Sequence edits in a nanobody against a cupin type-2 domain protein from Bacteroidota

A phenylalanine in a loop stands out on the face of the target considered here: a second phenylalanine precedes it, an aspartate follows it, and a glycine and a lysine come next. The target is a cupin type-2 domain-containing protein from Bacteroidota, and the binder is a nanobody (VHH) of 118 residues. Nothing here was tested at the bench; the poses and the effects of every edit alike are computed by structure prediction.

Target sequence: MRSLFFVCIFLIAGRSAAAQTIFHLQEVVVPEDAGNIYVQKLSEDTLTSSYFIQVRDTVRRHYHAHHTEQIFVLEGSGIMFIGTENHEIQAGDYFLIPVGTEHAVRSTGNVPLQVLSIQSPFFDGKDRIFTDE

Starting nanobody sequence: QVQLVESGGGLVQAGGSLRLSCVVSGSIPNVASMGWYRQAPGKQRELVAAISDGGNTDYVDSVKGRFTISKDNAKKTVYLQMNSLKPEDTADYFCNLTPLNPNLPPVWGQGTQVTVSS

Predicted complex (target, then binder):
Amino acid sequence: MRSLFFVCIFLIAGRSAAAQTIFHLQEVVVPEDAGNIYVQKLSEDTLTSSYFIQVRDTVRRHYHAHHTEQIFVLEGSGIMFIGTENHEIQAGDYFLIPVGTEHAVRSTGNVPLQVLSIQSPFFDGKDRIFTDE
Amino acid sequence: QVQLVESGGGLVQAGGSLRLSCVVSGSIPNVASMGWYRQAPGKQRELVAAISDGGNTDYVDSVKGRFTISKDNAKKTVYLQMNSLKPEDTADYFCNLTPLNPNLPPVWGQGTQVTVSS
Repeated sequence: MRSLFFVCIFLIAGRSAAAQTIFHLQEVVVPEDAGNIYVQKLSEDTLTSSYFIQVRDTVRRHYHAHHTEQIFVLEGSGIMFIGTENHEIQAGDYFLIPVGTEHAVRSTGNVPLQVLSIQSPFFDGKDRIFTDE
Repeated sequence: QVQLVESGGGLVQAGGSLRLSCVVSGSIPNVASMGWYRQAPGKQRELVAAISDGGNTDYVDSVKGRFTISKDNAKKTVYLQMNSLKPEDTADYFCNLTPLNPNLPPVWGQGTQVTVSS
């Protein structure tokens, strides 16, 4: 007579409120009421800051007087104005926006445009200059 | 709408100290930074100090070592501790909020006057 009963004890572990080191960017939850622009800070130190950004419609034309910006497209598609040119962009695309370079974007796909934005040095918004009027 | 209300200005003797407060209320957007600007009569408004959402600070050279910007996120308040005040620090001081959303303009308070007598 051999009866082995394994009692699986499910431990419901309360997760501590520790700082998140690794982000699964495909799993970012955007609030349903976020509107045109949703921005979530991912990281910051004195040398860089990084953001998840979702765009449903447009980002206004502007430039950064003292920052470069690196963009990686996570999902969706759009038309990116950079300097004097327009470019179609899609998931998997990477580009750099040089300091002082005017830029804007329009989301064009069936899903919102989502990007990783990395700004150097850290971004505080003090040098964002609107140029669309 | 988001609102910024400054307080703590006044008249102080040279070498004295003041602490400015800026209380943020209303529908607060995600913030890139908060800051203090000042404007003396006949001069352009200039940045004095800024603090990013992540706590990085920046100062105009003329106030480094004398002024300290800080924040209390629970109270939704930004402070400017001003020590070793000089007559040149006399100005109207304005709190500023810069939204993280690239489509939103900065928000300004109505200001608080600081007067430093010699």

Residues are numbered sequentially along each chain, not by an antibody scheme. The loop described above is F122 to K126 of the target. Beside it lie the strand residues I37, V39, K41 and E44, with Y51, H62, R128 and F130 also within the site. The surface therefore offers both greasy patches and charges of either sign. In the starting pose, the nanobody's CDR1 meets the F123 and D124 region, CDR2 reaches K41, E44 and F122, and CDR3 runs along I37, V39, V59 and R128. Each mutant below is compared with the parent sequence, meaning the best design at that point.

1. The first mutant carries two CDR3 edits, T98A and N103D. In the parent sequence, T98 rests against target G125, while N103 hydrogen-bonds to the backbone of target T58 and R60, packs against V59 and R60, and also makes a backbone hydrogen bond to R60. On this prediction, T98A with N103D would make binding stronger, and the double mutant becomes the parent sequence. A98 still touches G125. D103 leaves the T58 to R60 stretch, hydrogen-bonds to target N36 and packs on I37. Nearby, the side chain of N101 gains a hydrogen bond to the backbone of I37 but loses its own backbone bond to R128, and P102 trades V59 for F130. The new polar contact with N36 may contribute, but the two edits are not separated.

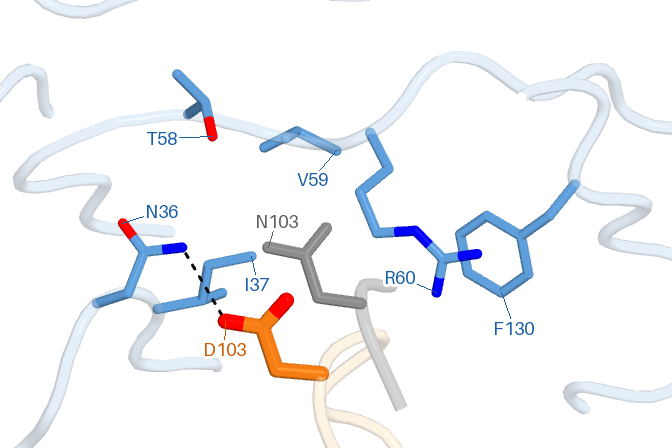
N103D on the binder, with the old side chain in gray, the new one in orange and target residues N36, I37, T58, V59, R60 and F130 in blue. Here and below, any dashes link polar atoms that lie close in one sampled model; the discussion ignores those that don't recur across predictions.

2. The next mutant has a single CDR2 edit, D58N. In the starting design D58 forms a salt bridge with target K126, but in the present parent sequence it has no steady contact with the target. D58N on the binder: predicted binding is flat vs. the parent sequence, which stays as it was. N58 has no steady contact either. Removing a charge that meets nothing would be expected to change little.

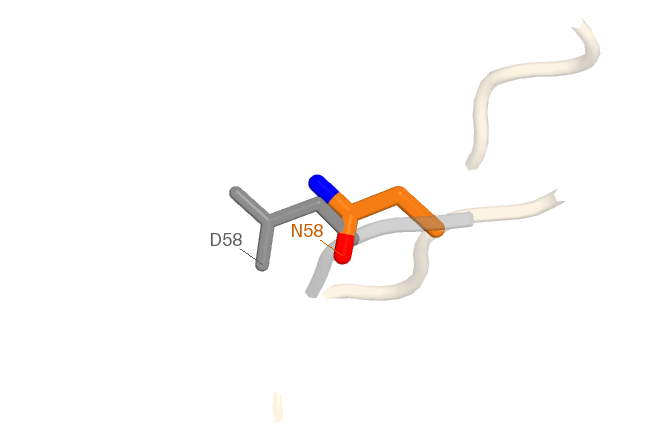
D58N on the binder, with no target residue close enough to be drawn.

3. This mutant tests D53Y, also in CDR2. The aspartate forms a salt bridge with target K41. With D53Y introduced, the predicted affinity of the binder for the target falls, and the edit is not kept. Y53 still lies against K41, but the salt bridge is gone. The likely reason is that a neutral aromatic ring does not replace a negative charge facing a lysine.

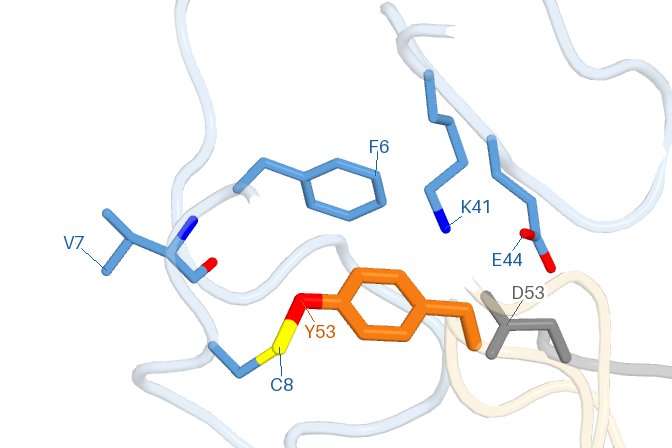
D53Y on the binder, with target residues K41 and E44 and, nearby, F6, V7 and C8.

4. Two edits come together here, D53E in CDR2 and L100Y in CDR3. D53 pairs with target K41, while L100 packs against V39, Y51 and F123 and makes a backbone hydrogen bond to R128. On this prediction, D53E with L100Y would make binding weaker, so the parent sequence is retained. E53 keeps the salt bridge to K41 but also brings its negative charge close to target E44. Y100 keeps all the listed contacts of the leucine. Elsewhere, S33 loses its packing on D124 and A50 its packing on K126. Repulsion between E53 and E44 is a plausible cost, though the pair does not show which edit matters more.

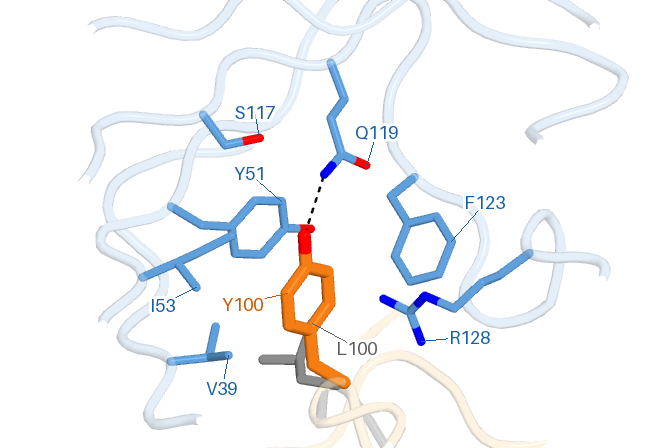
L100Y on the binder, with target residues V39, Y51, I53, S117, Q119, F123 and R128.

5. This mutant places arginine at two positions, A32R in CDR1 and G54R in CDR2. A32 packs against target F123 and D124, and G54 makes a backbone hydrogen bond to E44. A32R with G54R on the binder: predicted binding is far down vs. the parent sequence, which remains unchanged. The model finds no reliable placement for the mutant, so no new contacts can be read from it. Two long, charged side chains replacing two of the smallest residues may not fit, but the edits are not told apart.

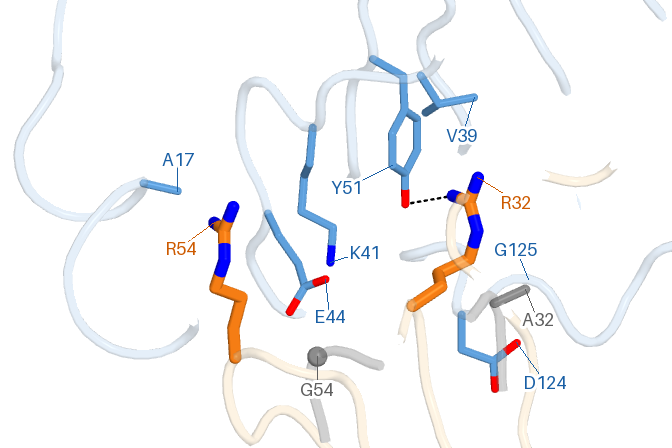
A32R and G54R on the binder, with target residues A17, V39, K41, E44, Y51, D124 and G125.

6. The edits here are A32S in CDR1 and P99R in CDR3. A32 packs against target F123 and D124; P99 has only a marginal contact with R128. With A32S and P99R introduced, the predicted affinity of the binder for the target falls, and neither edit is carried forward. S32 hydrogen-bonds to the backbone of G125 in place of the alanine's packing, and R99 touches R128 as slightly as the proline did. N30 loses its hydrogen bond to the backbone of V39, and L100 loses F123. Reduced apolar contact around F123 may be part of the cost, with the share of each edit unknown.

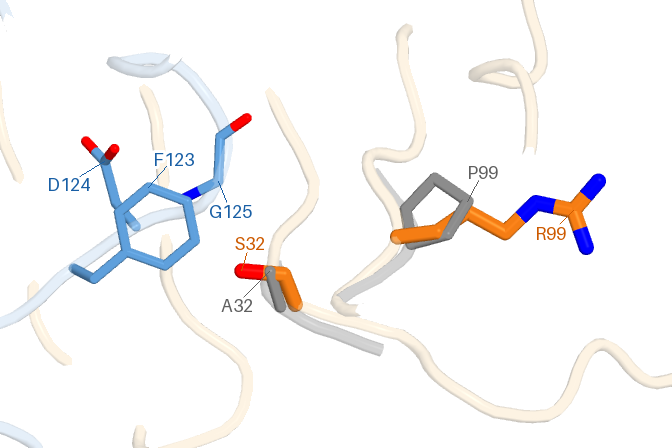
A32S and P99R on the binder, with target residues F123, D124 and G125.

7. Here the edits are A32L in CDR1 and P102I in CDR3. A32 packs on target F123 and D124, and P102 lies against I37, R128 and F130. On this prediction, A32L with P102I would make binding stronger, and the double mutant becomes the parent sequence. L32 keeps the alanine's contacts and adds Y51, while I102 holds the same three neighbors as the proline. The gain comes despite the loss of N30's hydrogen bond to the backbone of V39, N56's to the backbone of D45, and A98's packing on G125. A larger apolar side chain beside Y51 and F123 is a reasonable explanation, but the pair cannot be divided.

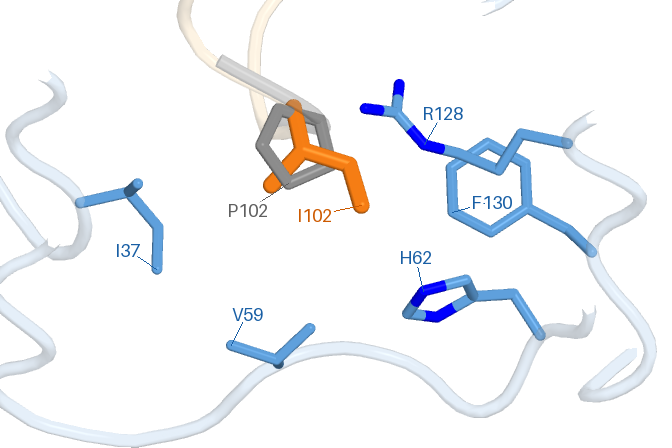
P102I on the binder, with target residues I37, V59, H62, R128 and F130.

8. Two histidines enter CDR2 as S52H and G54H. S52 hydrogen-bonds to target E44 and packs on F122; G54 makes a backbone hydrogen bond to E44. S52H with G54H on the binder: predicted binding is far down vs. the parent sequence, which stands. No dependable pose comes out of the model, so the contacts offer no explanation. Both histidines are much bulkier than the residues they replace, and crowding is one possibility.

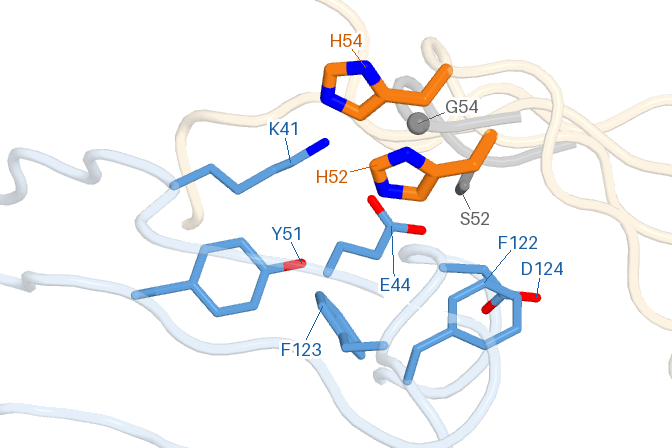
S52H and G54H on the binder, with target residues K41, E44, Y51, F122, F123 and D124.

9. This mutant combines G54Q in CDR2 with D103N in CDR3, the latter restoring the starting residue. G54 makes its backbone hydrogen bond to target E44, and D103 hydrogen-bonds to N36 and packs on I37. With G54Q and D103N introduced, the predicted affinity of the binder for the target falls a long way, and the parent sequence is kept. The whole pose shifts. Q54 packs on K41 and E44 without the backbone bond, and N103 returns to T58, V59 and R60 while still touching I37. D53 now sits near the like charge of E44; N56 loses T46, N101 its bond to the backbone of I37, and I102 its packing on F130. A98 regains G125. The shift may explain the drop, but not which edit causes it.

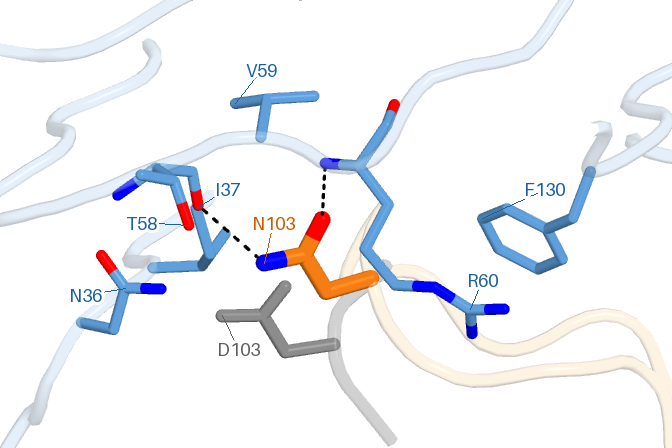
D103N on the binder, with target residues N36, I37, T58, V59, R60 and F130.

10. A single CDR3 edit follows, L100D. In the current parent sequence L100 packs on target V39 and Y51. On this prediction, L100D would make binding much weaker, and the edit is dropped. D100 touches V39 only, and N96 loses its hydrogen bond to K126. A charged side chain is likely a poor match for the apolar surface that the leucine covers.

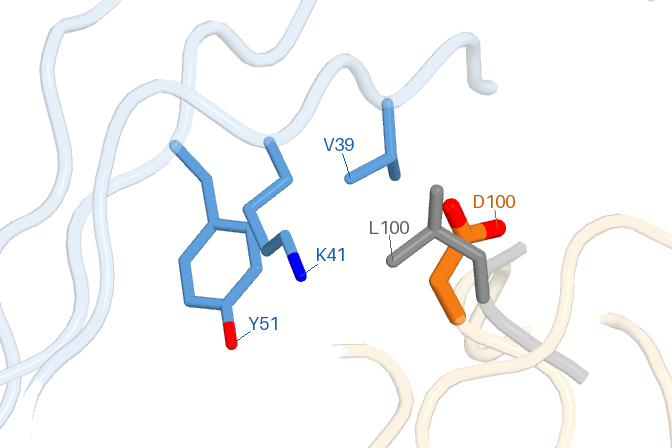
L100D on the binder, with target residues V39, K41 and Y51.

11. The edits are D58E in CDR2 and L100R in CDR3. In this parent sequence D58 lies close to target D124, a like charge, and L100 packs on V39 and Y51. D58E with L100R on the binder: predicted binding is far down vs. the parent sequence, which is unchanged. The model gives no trustworthy pose to inspect. E58 keeps the negative charge, and R100 puts a positive one where an apolar side chain was; either could contribute.

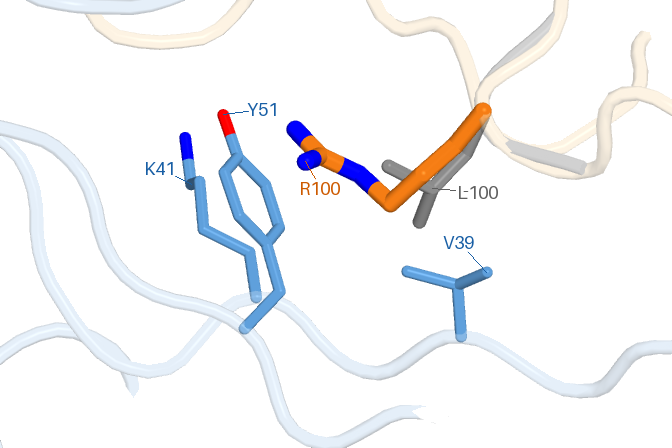
L100R on the binder, laid onto the earlier design's pose, with target residues V39, K41 and Y51.

12. D103E, in CDR3, is tried alone. D103 hydrogen-bonds to target N36 and packs on I37. With D103E introduced, the predicted affinity of the binder for the target falls steeply, and the aspartate remains. Yet E103 keeps both contacts and adds packing on N36, while N56 regains a hydrogen bond to the backbone of D45. The contacts do not account for this result. The only change at the position is one of length, since the charge is the same.

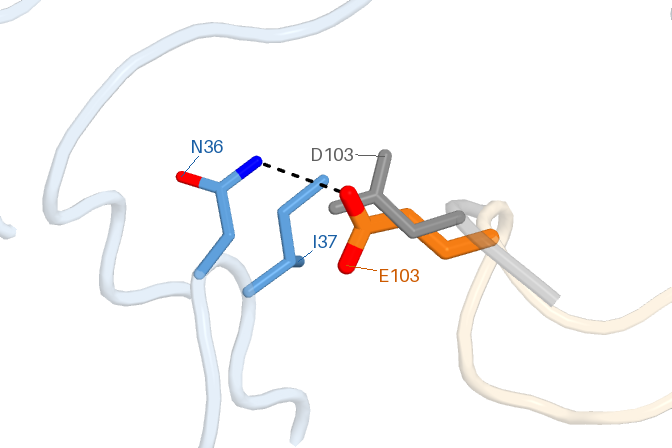
D103E on the binder, with target residues N36 and I37.

13. Two CDR2 edits make up this mutant, S52A and T57I. S52 hydrogen-bonds to target E44 and packs on F122, and T57 just reaches F122. On this prediction, S52A with T57I would make binding weaker, so both residues stay as they were. A52 keeps F122 but cannot bond to E44. I57 reaches F122 no better than the threonine, and N56 gains a hydrogen bond to the backbone of D45. The lost polar contact with E44 is the likelier cost, although T57I is not excluded.

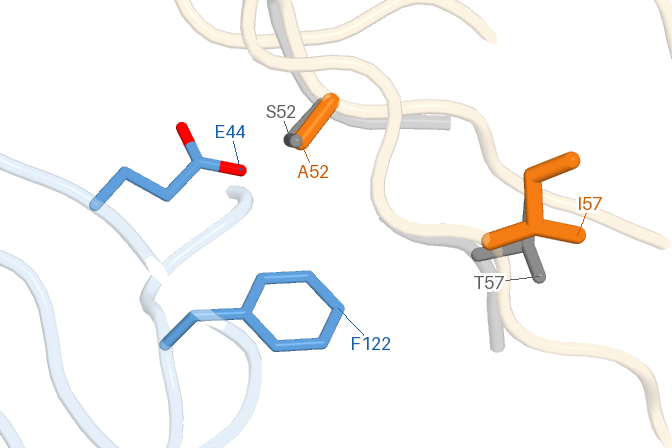
S52A and T57I on the binder, with target residues E44 and F122.

14. I102P and D103N together put the starting residues back at both CDR3 positions. I102 packs on target I37, R128 and F130; D103 hydrogen-bonds to N36 and packs on I37. I102P with D103N on the binder: predicted binding is far down vs. the parent sequence, which is retained. P102 now touches I37 and V59, and N103 goes back to T58, V59 and R60. N56 gains E44 and A98 gains G125, but CDR2 loses S52's packing on F122, the salt bridge from D53 to K41 and G54's backbone bond to E44. The loss of the charge pair with K41 probably contributes, and the two edits remain tied together.

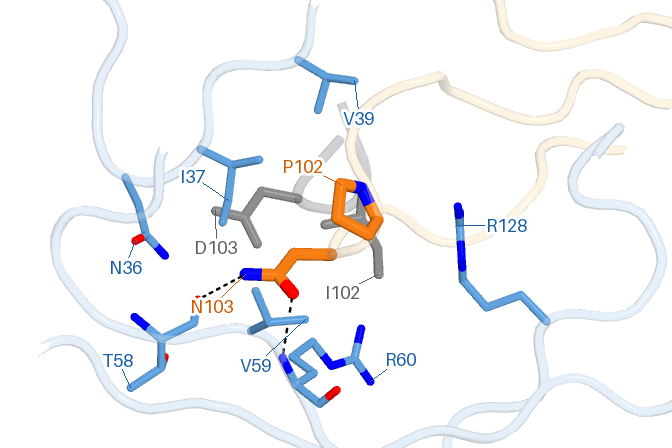
I102P and D103N on the binder, with target residues N36, I37, V39, T58, V59, R60 and R128.

15. D58N returns, now in a parent sequence that carries L32 and I102. Here D58 sits near target D124, with both side chains negative. With D58N introduced, the predicted affinity of the binder for the target rises, and the mutant becomes the parent sequence. N58 forms a hydrogen bond with D124. Exchanging a like-charge clash for a neutral polar partner fits the gain, and also fits the flat result seen earlier, when D58 had no steady neighbor.

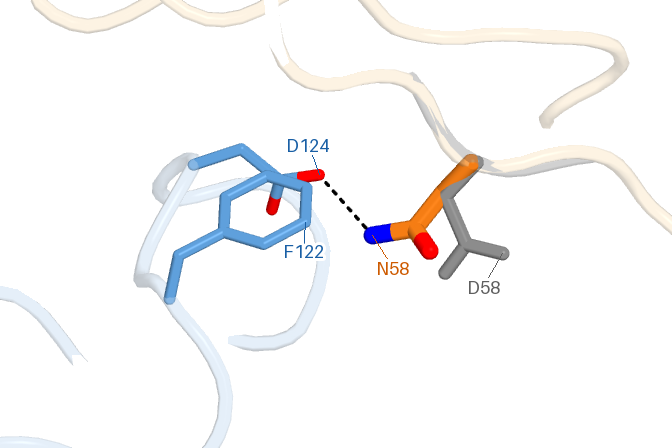
D58N on the binder, with target residues F122 and D124.

16. S52Q is a lone edit in CDR2. S52 hydrogen-bonds to target E44 and packs on F122. On this prediction, S52Q would make binding much weaker, and the serine stays. The model yields no pose firm enough to read. Glutamine is polar too, so its greater size is the more likely problem.

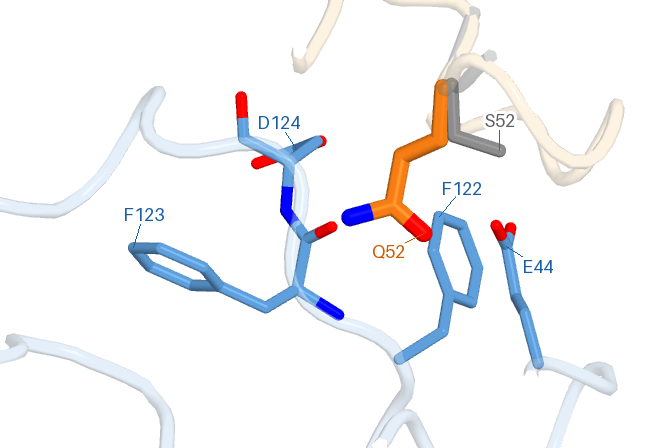
S52Q on the binder, laid onto the earlier design's pose, with target residues E44, F122, F123 and D124.

17. A98T restores the starting residue at a CDR3 position. A98 makes only slight contact with target D124 and K126. A98T on the binder: predicted binding is up vs. the parent sequence, and the edit is kept. T98 hydrogen-bonds to K126, and I102 also comes to pack on H62. The added polar contact is a plausible source of the gain. It also suggests that T98A was not what helped in the first mutant, although the surroundings have changed since then.

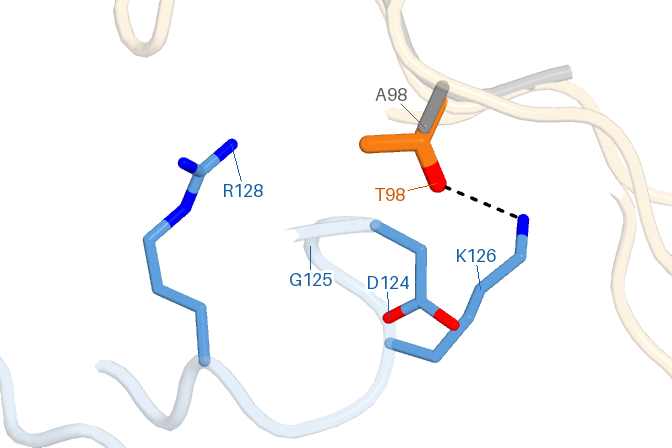
A98T on the binder, with target residues D124, G125, K126 and R128.

This last mutant is the best design overall, and its predicted binding is far stronger than that of the start. It differs from the starting sequence by A32L, D58N, P102I and N103D, and the model is confident of its interface.

Final nanobody sequence: QVQLVESGGGLVQAGGSLRLSCVVSGSIPNVLSMGWYRQAPGKQRELVAAISDGGNTNYVDSVKGRFTISKDNAKKTVYLQMNSLKPEDTADYFCNLTPLNIDLPPVWGQGTQVTVSS

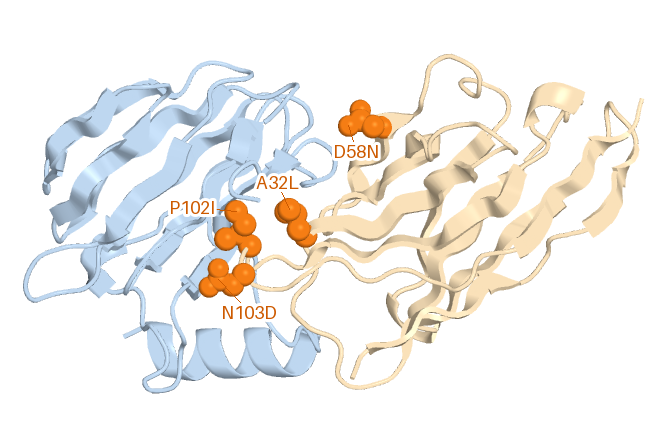
The whole final complex, with the target in pale blue, the binder in pale orange and the side chains that differ from the start as orange spheres.

What the target wants from a binder, as far as these predictions go, is a close match of charge and size around an apolar center. At position 53 they favor a negative charge facing K41: tyrosine alone does worse, and glutamate does worse in company with L100Y. Position 52 favors a small hydroxyl side chain that reaches E44 and F122, since glutamine alone costs a great deal, and alanine and histidine do worse within pairs. Position 54 favors glycine, with arginine, histidine and glutamine all appearing in much weaker pairs.

The apolar center is served by leucine at 100, against V39 and Y51. Aspartate there is very costly alone, and tyrosine and arginine fare badly in pairs. Leucine at 32 and isoleucine at 102 are favored jointly, beside Y51, F123, I37 and F130, but their separate worth is unknown. Position 103 favors aspartate near N36 and I37: glutamate alone is much worse, and both pairs that bring back asparagine fall far. Near D124, position 58 favors a neutral polar asparagine once the side chain is close enough to matter, and position 98 favors threonine, which reaches K126. The predictions advise against bulk at 52 and probably 54, charge at 100, and an added negative charge near E44 or D124.